What a patch of strand, loop and helix asks of an antibody

The binder covers a mostly strand-built face of its target, edged by loops and by a short helix. The target is the DUF7264 domain-containing protein from Nocardioides kribbensis. Greasy side chains, exposed backbone and a few acidic residues share this surface, so shape, hydrogen bonding and charge all matter. Every structure and every shift in binding described here is computed, not measured at the bench.

Target sequence: MTTLKLGVDPGDMELILTDGADFRADIIKEEGGVDTNWPAGTSLTLSITGDAATYAWPAVIAGATASWSVDKADTALIAARSKVRLIYVNGTTDRVLFSGVVSRRG
Starting binder, heavy chain then light chain: VH: QVQLQQPGTELVKPGASVKLSCKASGYTFLNYYMHWVKQRPGQGLEWIGHIFPAIDITNYNEKFKRMATLTVDKSSSTAYMQLSSLTSEDSAVYYCARTLGPQNRALGYWGQGTSVTVSS VL: EIQMTQTTSSLSASLGDRVTISCRASQDIKNYLNWYQQKPDGTVKLLIYYASKLQSGVPSRFSGSGSGTDYSLTISNLEQEDIATYFCQQSLSWLQTFGGGTKLEIK

Backbone model:
């Protein structure tokens, strides 16, 4: 066995978008079962790569909560199986927290 | 206090390029789209494009795609627009504007604008 | 591309008047309609967003209404400081577009 893995894999995710509906979601940051604020200066963004463009859907951050409320006009632009990443940026530090695909319903 | 600082004037020759700056302060620069808007003398407002600074996502009005390039410097919280191959039609005031919220596309905060004059 | 039309390009009114500025979209923009004031010195401010919501610091004599394709900005009790050009703008699409503007003068 000679496989060397360097780095940290992102978690797996699925972004579920329903035809004709807004997308709404919250993420709460916890450490040891306790809500813990996102660091000051945090950008937390859903990056969605489509055929012709990449879209950034930034969260509104309040304390430990990061929230999305994305109108159905924007969700309608996103094709099924589009790549999605949840990207954390603070200062010059970038991390892909989760990576996956878009699934459409309905 | 959200502030967007732009230089007041730029004088350039036809065929040249110019790089316009927009220095942001008073908010988390990375988490808001920055937009750029053109206004020719006596005319209305035209949307040029926007950039999301955290991950450098850009989208452009097709009319400006061949001559405008949007960039940011994250460390100085400064957005830039480079305009290339300028003609007299590009003489205008150029505004930067930040969205009202991360997910609200209304242009809540505006710079004072940079007046670009292209003359021979 | 969603086109925005302000058919009135200029408008004259007296102090204390109530004026209404109209804006029409080429398709349903679902209340993603914003209003901006541009003073003669070039300063631009957001007045109204999401068709009817008043931006912080904007006097309550400004109001927005409408839905679908037809929207209006109303200024009640017109004051000298309201001399400006007013632009509507749709923000439903990432490709944002503005109306041509309505210049308001006090006679």
């Amino acid at each position: 066995m000679t496989t060397l893995k360097l780095g940290v894999d992102p978690g797996d995710m699925e972004l579920i978008l329903t035809d004709g509906a807004d997308f709404r979601a919250d993420i709460i940051k916890e450490e040891g079962g306790v809500d813990t604020n996102w660091p000051a200066g945090t950008s937390l963004t859903l990056s969605i790569t489509g055929d012709a463009a990449t879209y950034a859907w930034p969260a509104v951050i309040a304390g430990a909560t990061a929230s999305w409320s994305v109108d159905k006009a924007d969700t309608a632009l996103i094709a099924a199986r589009s790549k999605v990443r949840l990207i954390y940026v603070n200062g010059t530090t970038d991390r892909v927290l989760f990576s996956g695909v878009v699934s459409r319903r309905g | 206090q959200v502030q967007l600082q732009q230089p007041g004037t730029e004088l350039v020759k036809p065929g040249a390029s110019v790089k316009l700056s927009c220095k942001a302060s008073g908010y988390t620069f990375l988490n808001y789209y920055m937009h750029w808007v053109k206004q020719r003398p006596g005319q209305g407002l035209e949307w040029i494009g926007h950039i999301f600074p955290a991950i450098d996502i850009t989208n452009y009005n097709e009319k400006f795609k061949r001559m405008a390039t949007l960039t940011v410097d994250k460390s100085s919280s400064t957005a830039y627009m480079q305009l290339s191959s300028l003609t007299s039609e590009d003489s205008a005031v150029y505004y930067c504007a930040r969205t009202l919220g991360p997910q609200n596309r209304a242009l809540g905060y505006w710079g004072q604008g940079t007046s670009v004059t292209v003359s021979s | 591309e969603i086109q925005m039309t302000q058919t009135t390009s200029s408008l004259s009114a007296s102090l204390g008047d109530r004026v209404t500025i109209s804006c029409r979209a080429s398709q349903d923009i679902k209340n993603y309609l914003n209003w901006y004031q541009q003073k003669p010195d070039g300063t631009v401010k957001l007045l109204i967003y999401y068709a009817s919501k008043l931006q912080s610091g904007v006097p309550s004599r400004f109001s927005g209404s409408g839905s679908g394709t037809d929207y209006s900005l109303t200024i009640s009790n017109l004051e000298q400081e309201d001399i400006a050009t007013y632009f509507c703008q749709q923000s439903l699409s990432w490709l944002q577009t503005f109306g041509g503007g309505t210049k308001l003068e006090i006679k």

Residues are numbered sequentially along each chain. H1 to H3 are the heavy-chain binding loops, and L1 to L3 the light-chain ones. At the start, heavy-chain F52, I55 and I57 pack on the target's strands, Y33 and Q103 hydrogen-bond to its backbone, and R105 forms a salt bridge with target D74. The light chain adds Y32 at target D71 and L92 at target A73. Each trial changes the current lead, the best design so far.

1. Q: Two heavy-chain mutations go in together, D56G in H2 and Q103H in H3. D56 has no steady target contact. Q103 hydrogen-bonds to the backbone of target P58, S67 and S69 and packs on P58 and W68. What happens to affinity for the target when D56G and Q103H are introduced into the binder?
A: Affinity is predicted to fall, by a wide margin, and the current lead stays. H103 keeps the backbone bonds to P58 and S69 but loses the one to S67, and nearby P102 stops packing on P58. Histidine's different shape and polarity may suit this stretch of backbone less well than glutamine's amide.

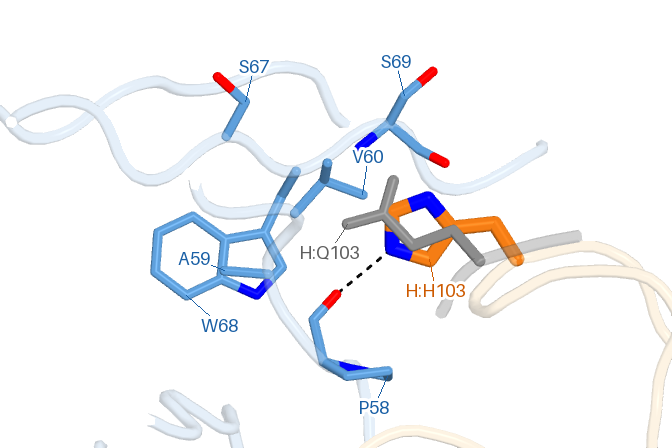
Heavy-chain Q103H beside target P58, S67, W68 and S69, with the old side chain gray, the new one orange and the target's residues blue. Only one of the repeated predictions is pictured each time, with dashes for its possible hydrogen bonds; the text counts only contacts that most of the models share.

2. Q: T28H and L30R fall in H1, R105Q in H3, all on the heavy chain. T28 packs on target G41, L30 only grazes the surface around G41 and V89, and R105 holds its salt bridge with D74. Does this trio undermine what the current lead already does well against the target?
A: Yes, the prediction is that it does, clearly, so the lead is unchanged. H28 still packs on G41, and R30 packs on V89 and bonds to the backbone of G91. Q105, however, has no steady contact. Uncharged glutamine cannot form a salt bridge, a likely part of the loss, though three mutations share the result.

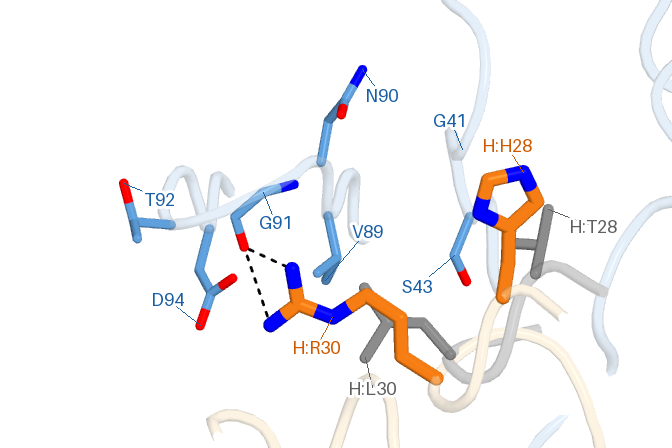
Heavy-chain T28H and L30R near target G41, S43, V89 and G91.

3. Q: The heavy chain takes Y33R in H1, I55A in H2 and R105E in H3. Y33 bonds to the backbone of target A56 and packs on P58, I55 packs on I87, and R105 pairs with D74. Will these mutations let the binder engage the target more strongly?
A: No, far less strongly, according to the prediction, and the lead is kept. The model offers no trustworthy placement for the variant, so its contacts cannot be read. One plausible factor is charge: E105 would put a negative group where R105 met the negative D74.

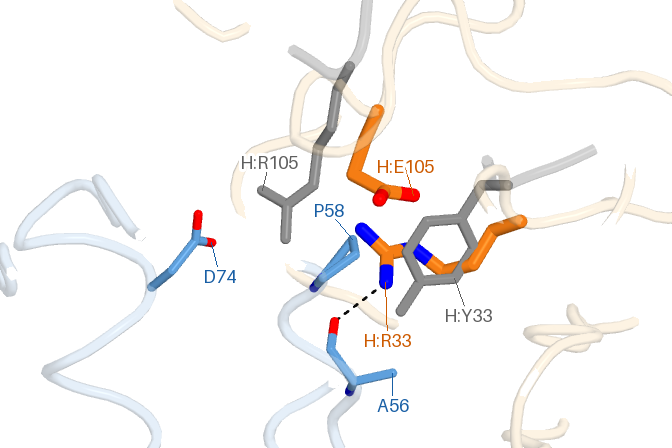
Heavy-chain Y33R and R105E with target A56, P58 and D74.

4. Q: Three side chains are trimmed: heavy-chain T28G in H1 and N59G in H2, and light-chain Y32A in L1. T28 packs on target G41, N59 lightly brushes A53 and T54, and Y32 packs on and hydrogen-bonds to D71. What happens to affinity for the target when all three are introduced?
A: Affinity is predicted to hold steady, and with no gain the lead remains as it was. None of the three new residues keeps a steady contact. Elsewhere N31 lets go of S43 and of the A59 backbone, while I55 picks up T45 and I57 picks up Y55. The removed contacts may matter little, or the new packing may offset them.

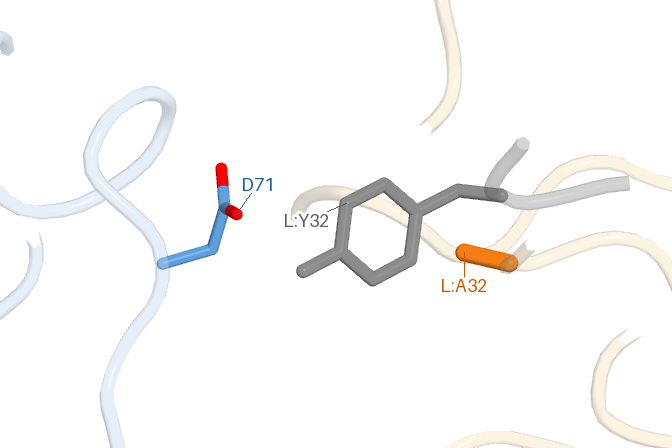
Light-chain Y32A beside target D71.

5. Q: The heavy chain takes L30F in H1, I57L in H2 and P102H in H3, and the light chain takes L92I in L3. L30 only skims the target, I57 packs on T54 and A56, P102 on P58 and V60, and light-chain L92 on A73. Does this set undermine what the current lead already does well?
A: Yes, it is predicted to, plainly, and the lead carries on without it. L57 packs well, even adding Y55, but H102 loses V60 and I92 loses A73. F30 now packs on S43, while N31 loses both its packing and its hydrogen bond there. The bulkier F30 may be crowding N31 out, though the contacts cannot divide the blame.

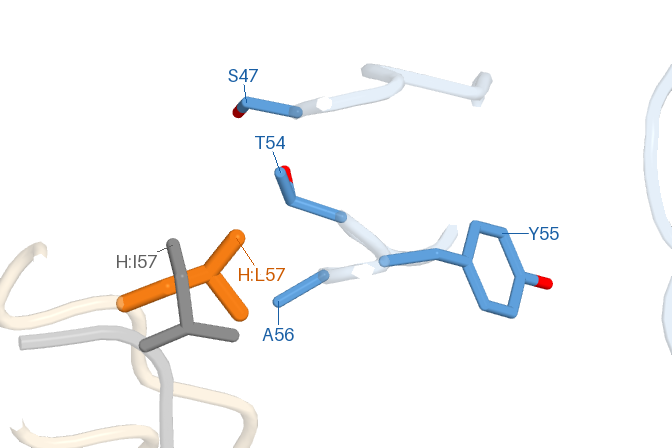
Heavy-chain I57L among target S47, T54, Y55 and A56.

6. Q: T28Y and N31M change H1 and F52M changes H2, all on the heavy chain. T28 packs on target G41. N31 hydrogen-bonds to S43, packs on it, and bonds to the backbone of A59. F52 packs on T45, A56 and P58. Will these mutations let the binder engage the target more strongly?
A: No, less strongly, by a plain predicted margin, and the lead holds. Y28 keeps G41, and M52 keeps A56 and P58 but not T45. M31 merely grazes T42 and P58. Methionine's nonpolar side chain cannot replace asparagine's hydrogen bonds, which probably contributes.

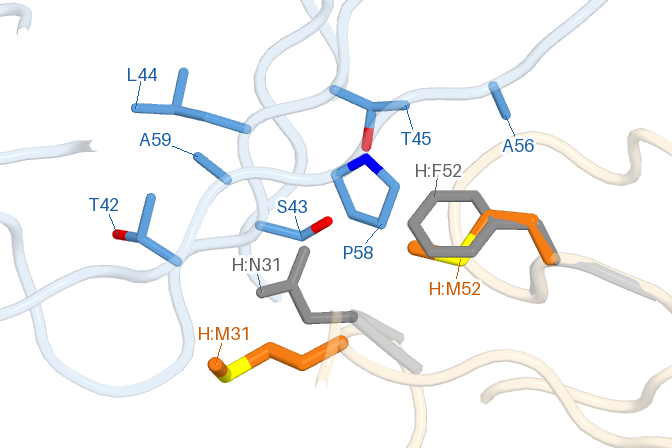
Heavy-chain N31M and F52M with target S43, T45, A56, P58 and A59.

7. Q: On the heavy chain, I57V alters H2 and A106P alters H3. I57 packs on target T54 and A56, and A106 has no steady contact. What happens to affinity for the target when I57V and A106P are introduced?
A: Affinity is predicted to rise, plainly, and both mutations join the current lead. V57 packs on the same two residues, and P106 still touches nothing steadily. Nearby, I55 gains T45, while N59 packs on A53 and bonds to the backbone of T54. Valine is a little smaller but just as greasy, which may be why the packing survives. The contacts do not show which mutation brings the gain.

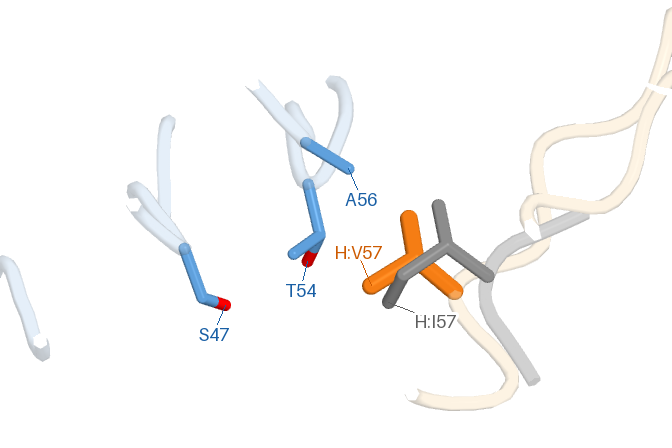
Heavy-chain I57V beside target S47, T54 and A56.

8. Q: The heavy chain takes N31Q and Y33G in H1 and A54S in H2. In the current lead N31 hydrogen-bonds to target S43, Y33 packs on A56 and bonds to its backbone, and A54 lightly touches S43, T45 and V89. Does this trio undermine what the lead already does well?
A: Yes, severely, in the model's prediction, and the lead is retained. S54 gains a hydrogen bond to S43, but Q31 only brushes P58 and A59, and G33 has no steady contact. Glycine has no side chain to replace tyrosine's ring and hydroxyl, a likely source of some of the loss.

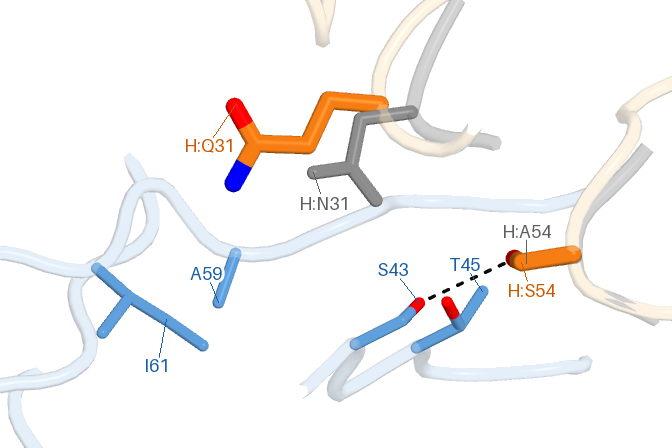
Heavy-chain N31Q and A54S near target S43, T45 and A59.

9. Q: Heavy-chain L30H in H1 and D56G in H2 are paired with light-chain Y32K in L1 and W94Y in L3. L30 and D56 have no steady contact. Light-chain Y32 hydrogen-bonds to target D71 and packs on D71 and A73, and W94 packs on A53. Will these mutations let the binder engage the target more strongly?
A: Yes, more strongly, by a plain predicted margin, and all four enter the lead. H30 bonds to the backbone of G41, and Y94 packs on Y55 and L77. K32 barely meets D71, and G56 touches nothing steadily. Tyrosine keeps an aromatic ring at position 94, which may help it settle there. D56G also featured in trial 1, so it does not rule out a gain.

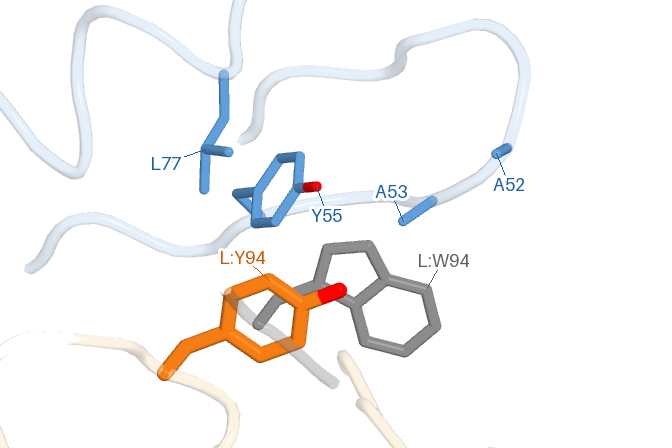
Light-chain W94Y among target A53, Y55 and L77.

10. Q: H30D in H1 and F52Y and N59D in H2 change the heavy chain. H30 bonds to the backbone of target G41, F52 packs on T45, A56 and P58, and N59 bonds to the backbone of T54. What happens to affinity for the target when these three are introduced?
A: Affinity is predicted to fall, plainly, and the lead is left alone. Y52 keeps its packing and adds hydrogen bonds to S43 and T45, yet D30 and D59 both lose their backbone bonds, and I55 loses T45, S47 and A56. The two added negative charges may suit these spots poorly.

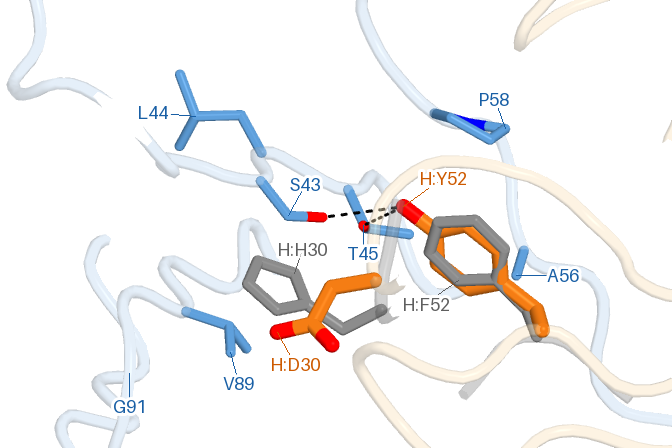
Heavy-chain H30D and F52Y with target S43, T45, A56, P58 and V89.

11. Q: The heavy chain takes A54V in H2 and Q103D in H3, and the light chain takes L92F in L3. A54 packs on target V89, Q103 bonds to the backbone of P58 and S67 and packs on V60, and L92 packs on A73. Does this set undermine what the current lead already does well?
A: Yes, by a large predicted margin, so the lead does not change. V54 and F92 keep their packing, but D103 keeps only V60 and loses both backbone bonds. Aspartate is shorter than glutamine and charged, a probable handicap here. I55 and N59 also lose contacts.

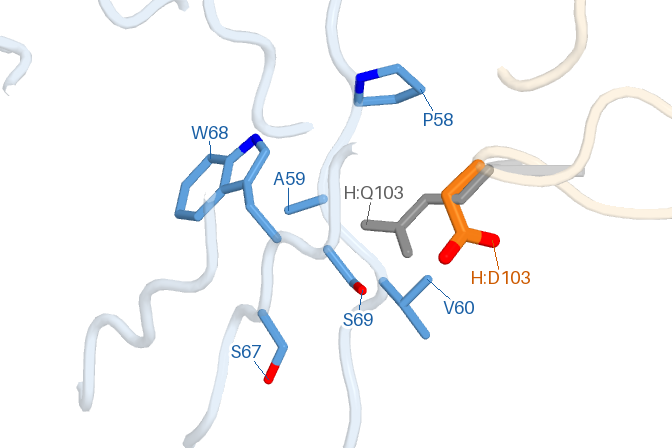
Heavy-chain Q103D beside target P58, V60, S67 and W68.

12. Q: Heavy-chain P102Y in H3 is paired with light-chain I29V in L1. P102 lightly touches target P58 and A59, and I29 has no steady contact. Will these mutations let the binder engage the target more strongly?
A: No, far less strongly, the prediction says, and the lead stands. Y102 actually packs on P58, A59 and V60, while V29 touches nothing steadily. Meanwhile A54 loses V89, and I55 loses S47 and A56. The much larger tyrosine may gain its own contacts at H2's expense, though the pairing leaves this unproven.

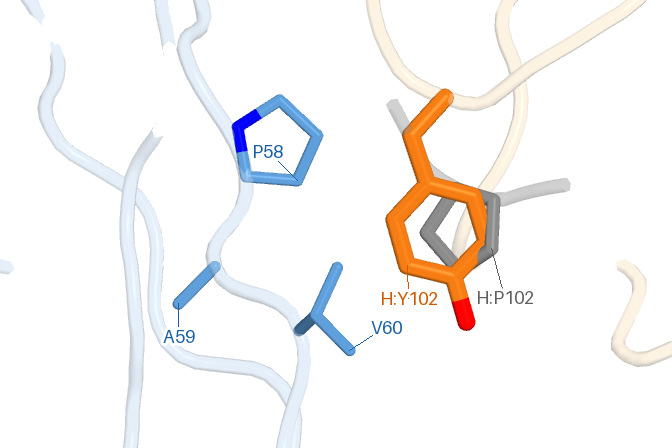
Heavy-chain P102Y with target P58, A59 and V60.

13. Q: Heavy-chain N31H in H1 and G108A in H3 join light-chain K30S in L1. N31 now barely touches target T42 and S43, G108 has no steady contact, and K30 sits close to the like-charged K72. What happens to affinity for the target when these three are introduced?
A: Affinity is predicted to rise, plainly, and all three are carried forward. H31 bonds to the backbone of G41 and T42 and packs on G41 and S43. A108 and S30 make no steady contact. Removing the light-chain lysine also removes a likely repulsion, but the trial cannot separate that from the new H1 contacts.

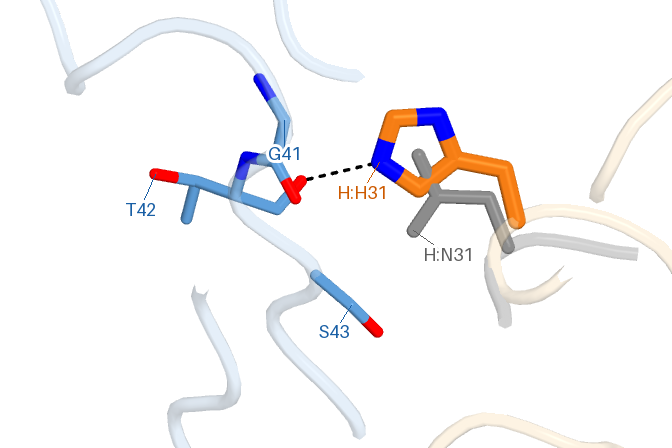
Heavy-chain N31H beside target G41, T42 and S43.

14. Q: Four heavy-chain positions change: Y33I in H1, and I55S, V57H and N59W in H2. Y33 bonds to the backbone of target A56 and packs on P58, I55 packs on T45, A56 and I87, V57 on T54, Y55 and A56, and N59 bonds to the backbone of T54. Does this set undermine what the current lead already does well?
A: Yes, heavily, as predicted, and the lead is untouched. No reliable placement emerges, so new contacts cannot be described. Putting polar serine and histidine where greasy side chains packed is a plausible part of the problem.

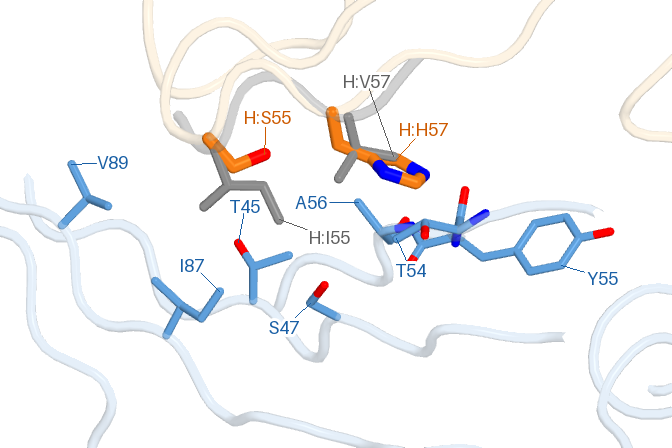
Heavy-chain I55S and V57H laid onto the earlier design's pose, near target T45, T54, Y55, A56 and I87.

15. Q: Heavy-chain I55T in H2 and Q103F in H3 go in with light-chain K32F in L1. I55 packs on target T45, A56 and I87, Q103 bonds to the backbone of P58 and S67 and packs on V60, and K32 barely touches D71. Will these mutations let the binder engage the target more strongly?
A: No, far less strongly, on the model's prediction, and the lead is final. The variant's pose is again too uncertain to read. Phenylalanine's side chain cannot hydrogen-bond as Q103 does, which may be part of the reason.

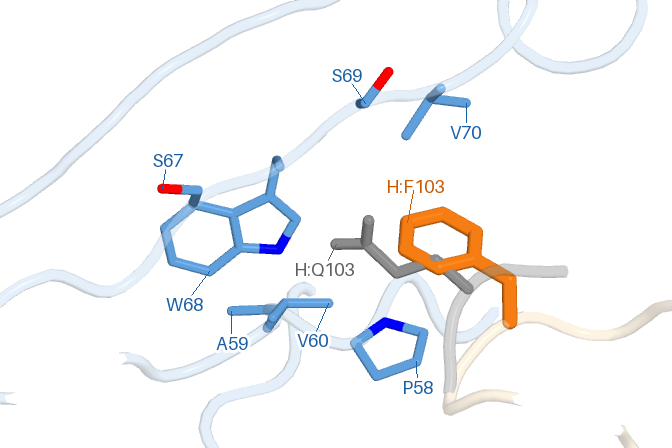
Heavy-chain Q103F laid onto the earlier design's pose, near target P58, V60, S67 and W68.

The best design is therefore the lead from trial 13, combining the mutations of trials 7, 9 and 13. It is predicted to bind far better than the start.

Final binder, heavy chain then light chain: VH: QVQLQQPGTELVKPGASVKLSCKASGYTFHHYYMHWVKQRPGQGLEWIGHIFPAIGVTNYNEKFKRMATLTVDKSSSTAYMQLSSLTSEDSAVYYCARTLGPQNRPLAYWGQGTSVTVSS VL: EIQMTQTTSSLSASLGDRVTISCRASQDISNKLNWYQQKPDGTVKLLIYYASKLQSGVPSRFSGSGSGTDYSLTISNLEQEDIATYFCQQSLSYLQTFGGGTKLEIK

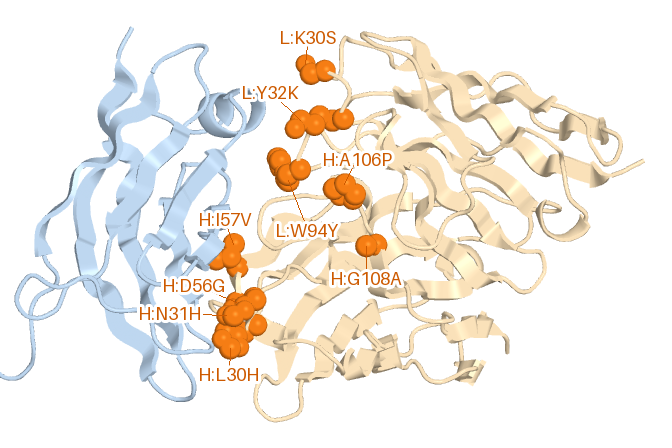
The whole final complex, target pale blue and binder pale orange, with the side chains that differ from the start as orange spheres.

What does this target want from a binder? The predictions favor a greasy H2 centre on the heavy chain: F52, I55 and V57 against the strands. Every trial that replaced I55 with alanine, serine or threonine lost heavily, always alongside other mutations. Around that centre they favor side chains that hydrogen-bond to target backbone: Y33 at A56, N59 at T54, and Q103 at P58 and S67. Histidine, aspartate and phenylalanine at 103 all came with large predicted losses. Histidines at 30 and 31 fit the G41 edge, whereas methionine or glutamine at 31 accompanied losses.

R105 should stay positive to meet D74. On the light chain, L92 suits A73 and Y94 suits Y55 and L77, while position 32 looks more forgiving, since alanine there was part of an even result. The predictions advise against acids at heavy-chain 30, 59 and 103, bulk at 102, and a light-chain lysine near K72. Most of these mutations were tried in groups, so each lesson is a strong hint, not an isolated proof.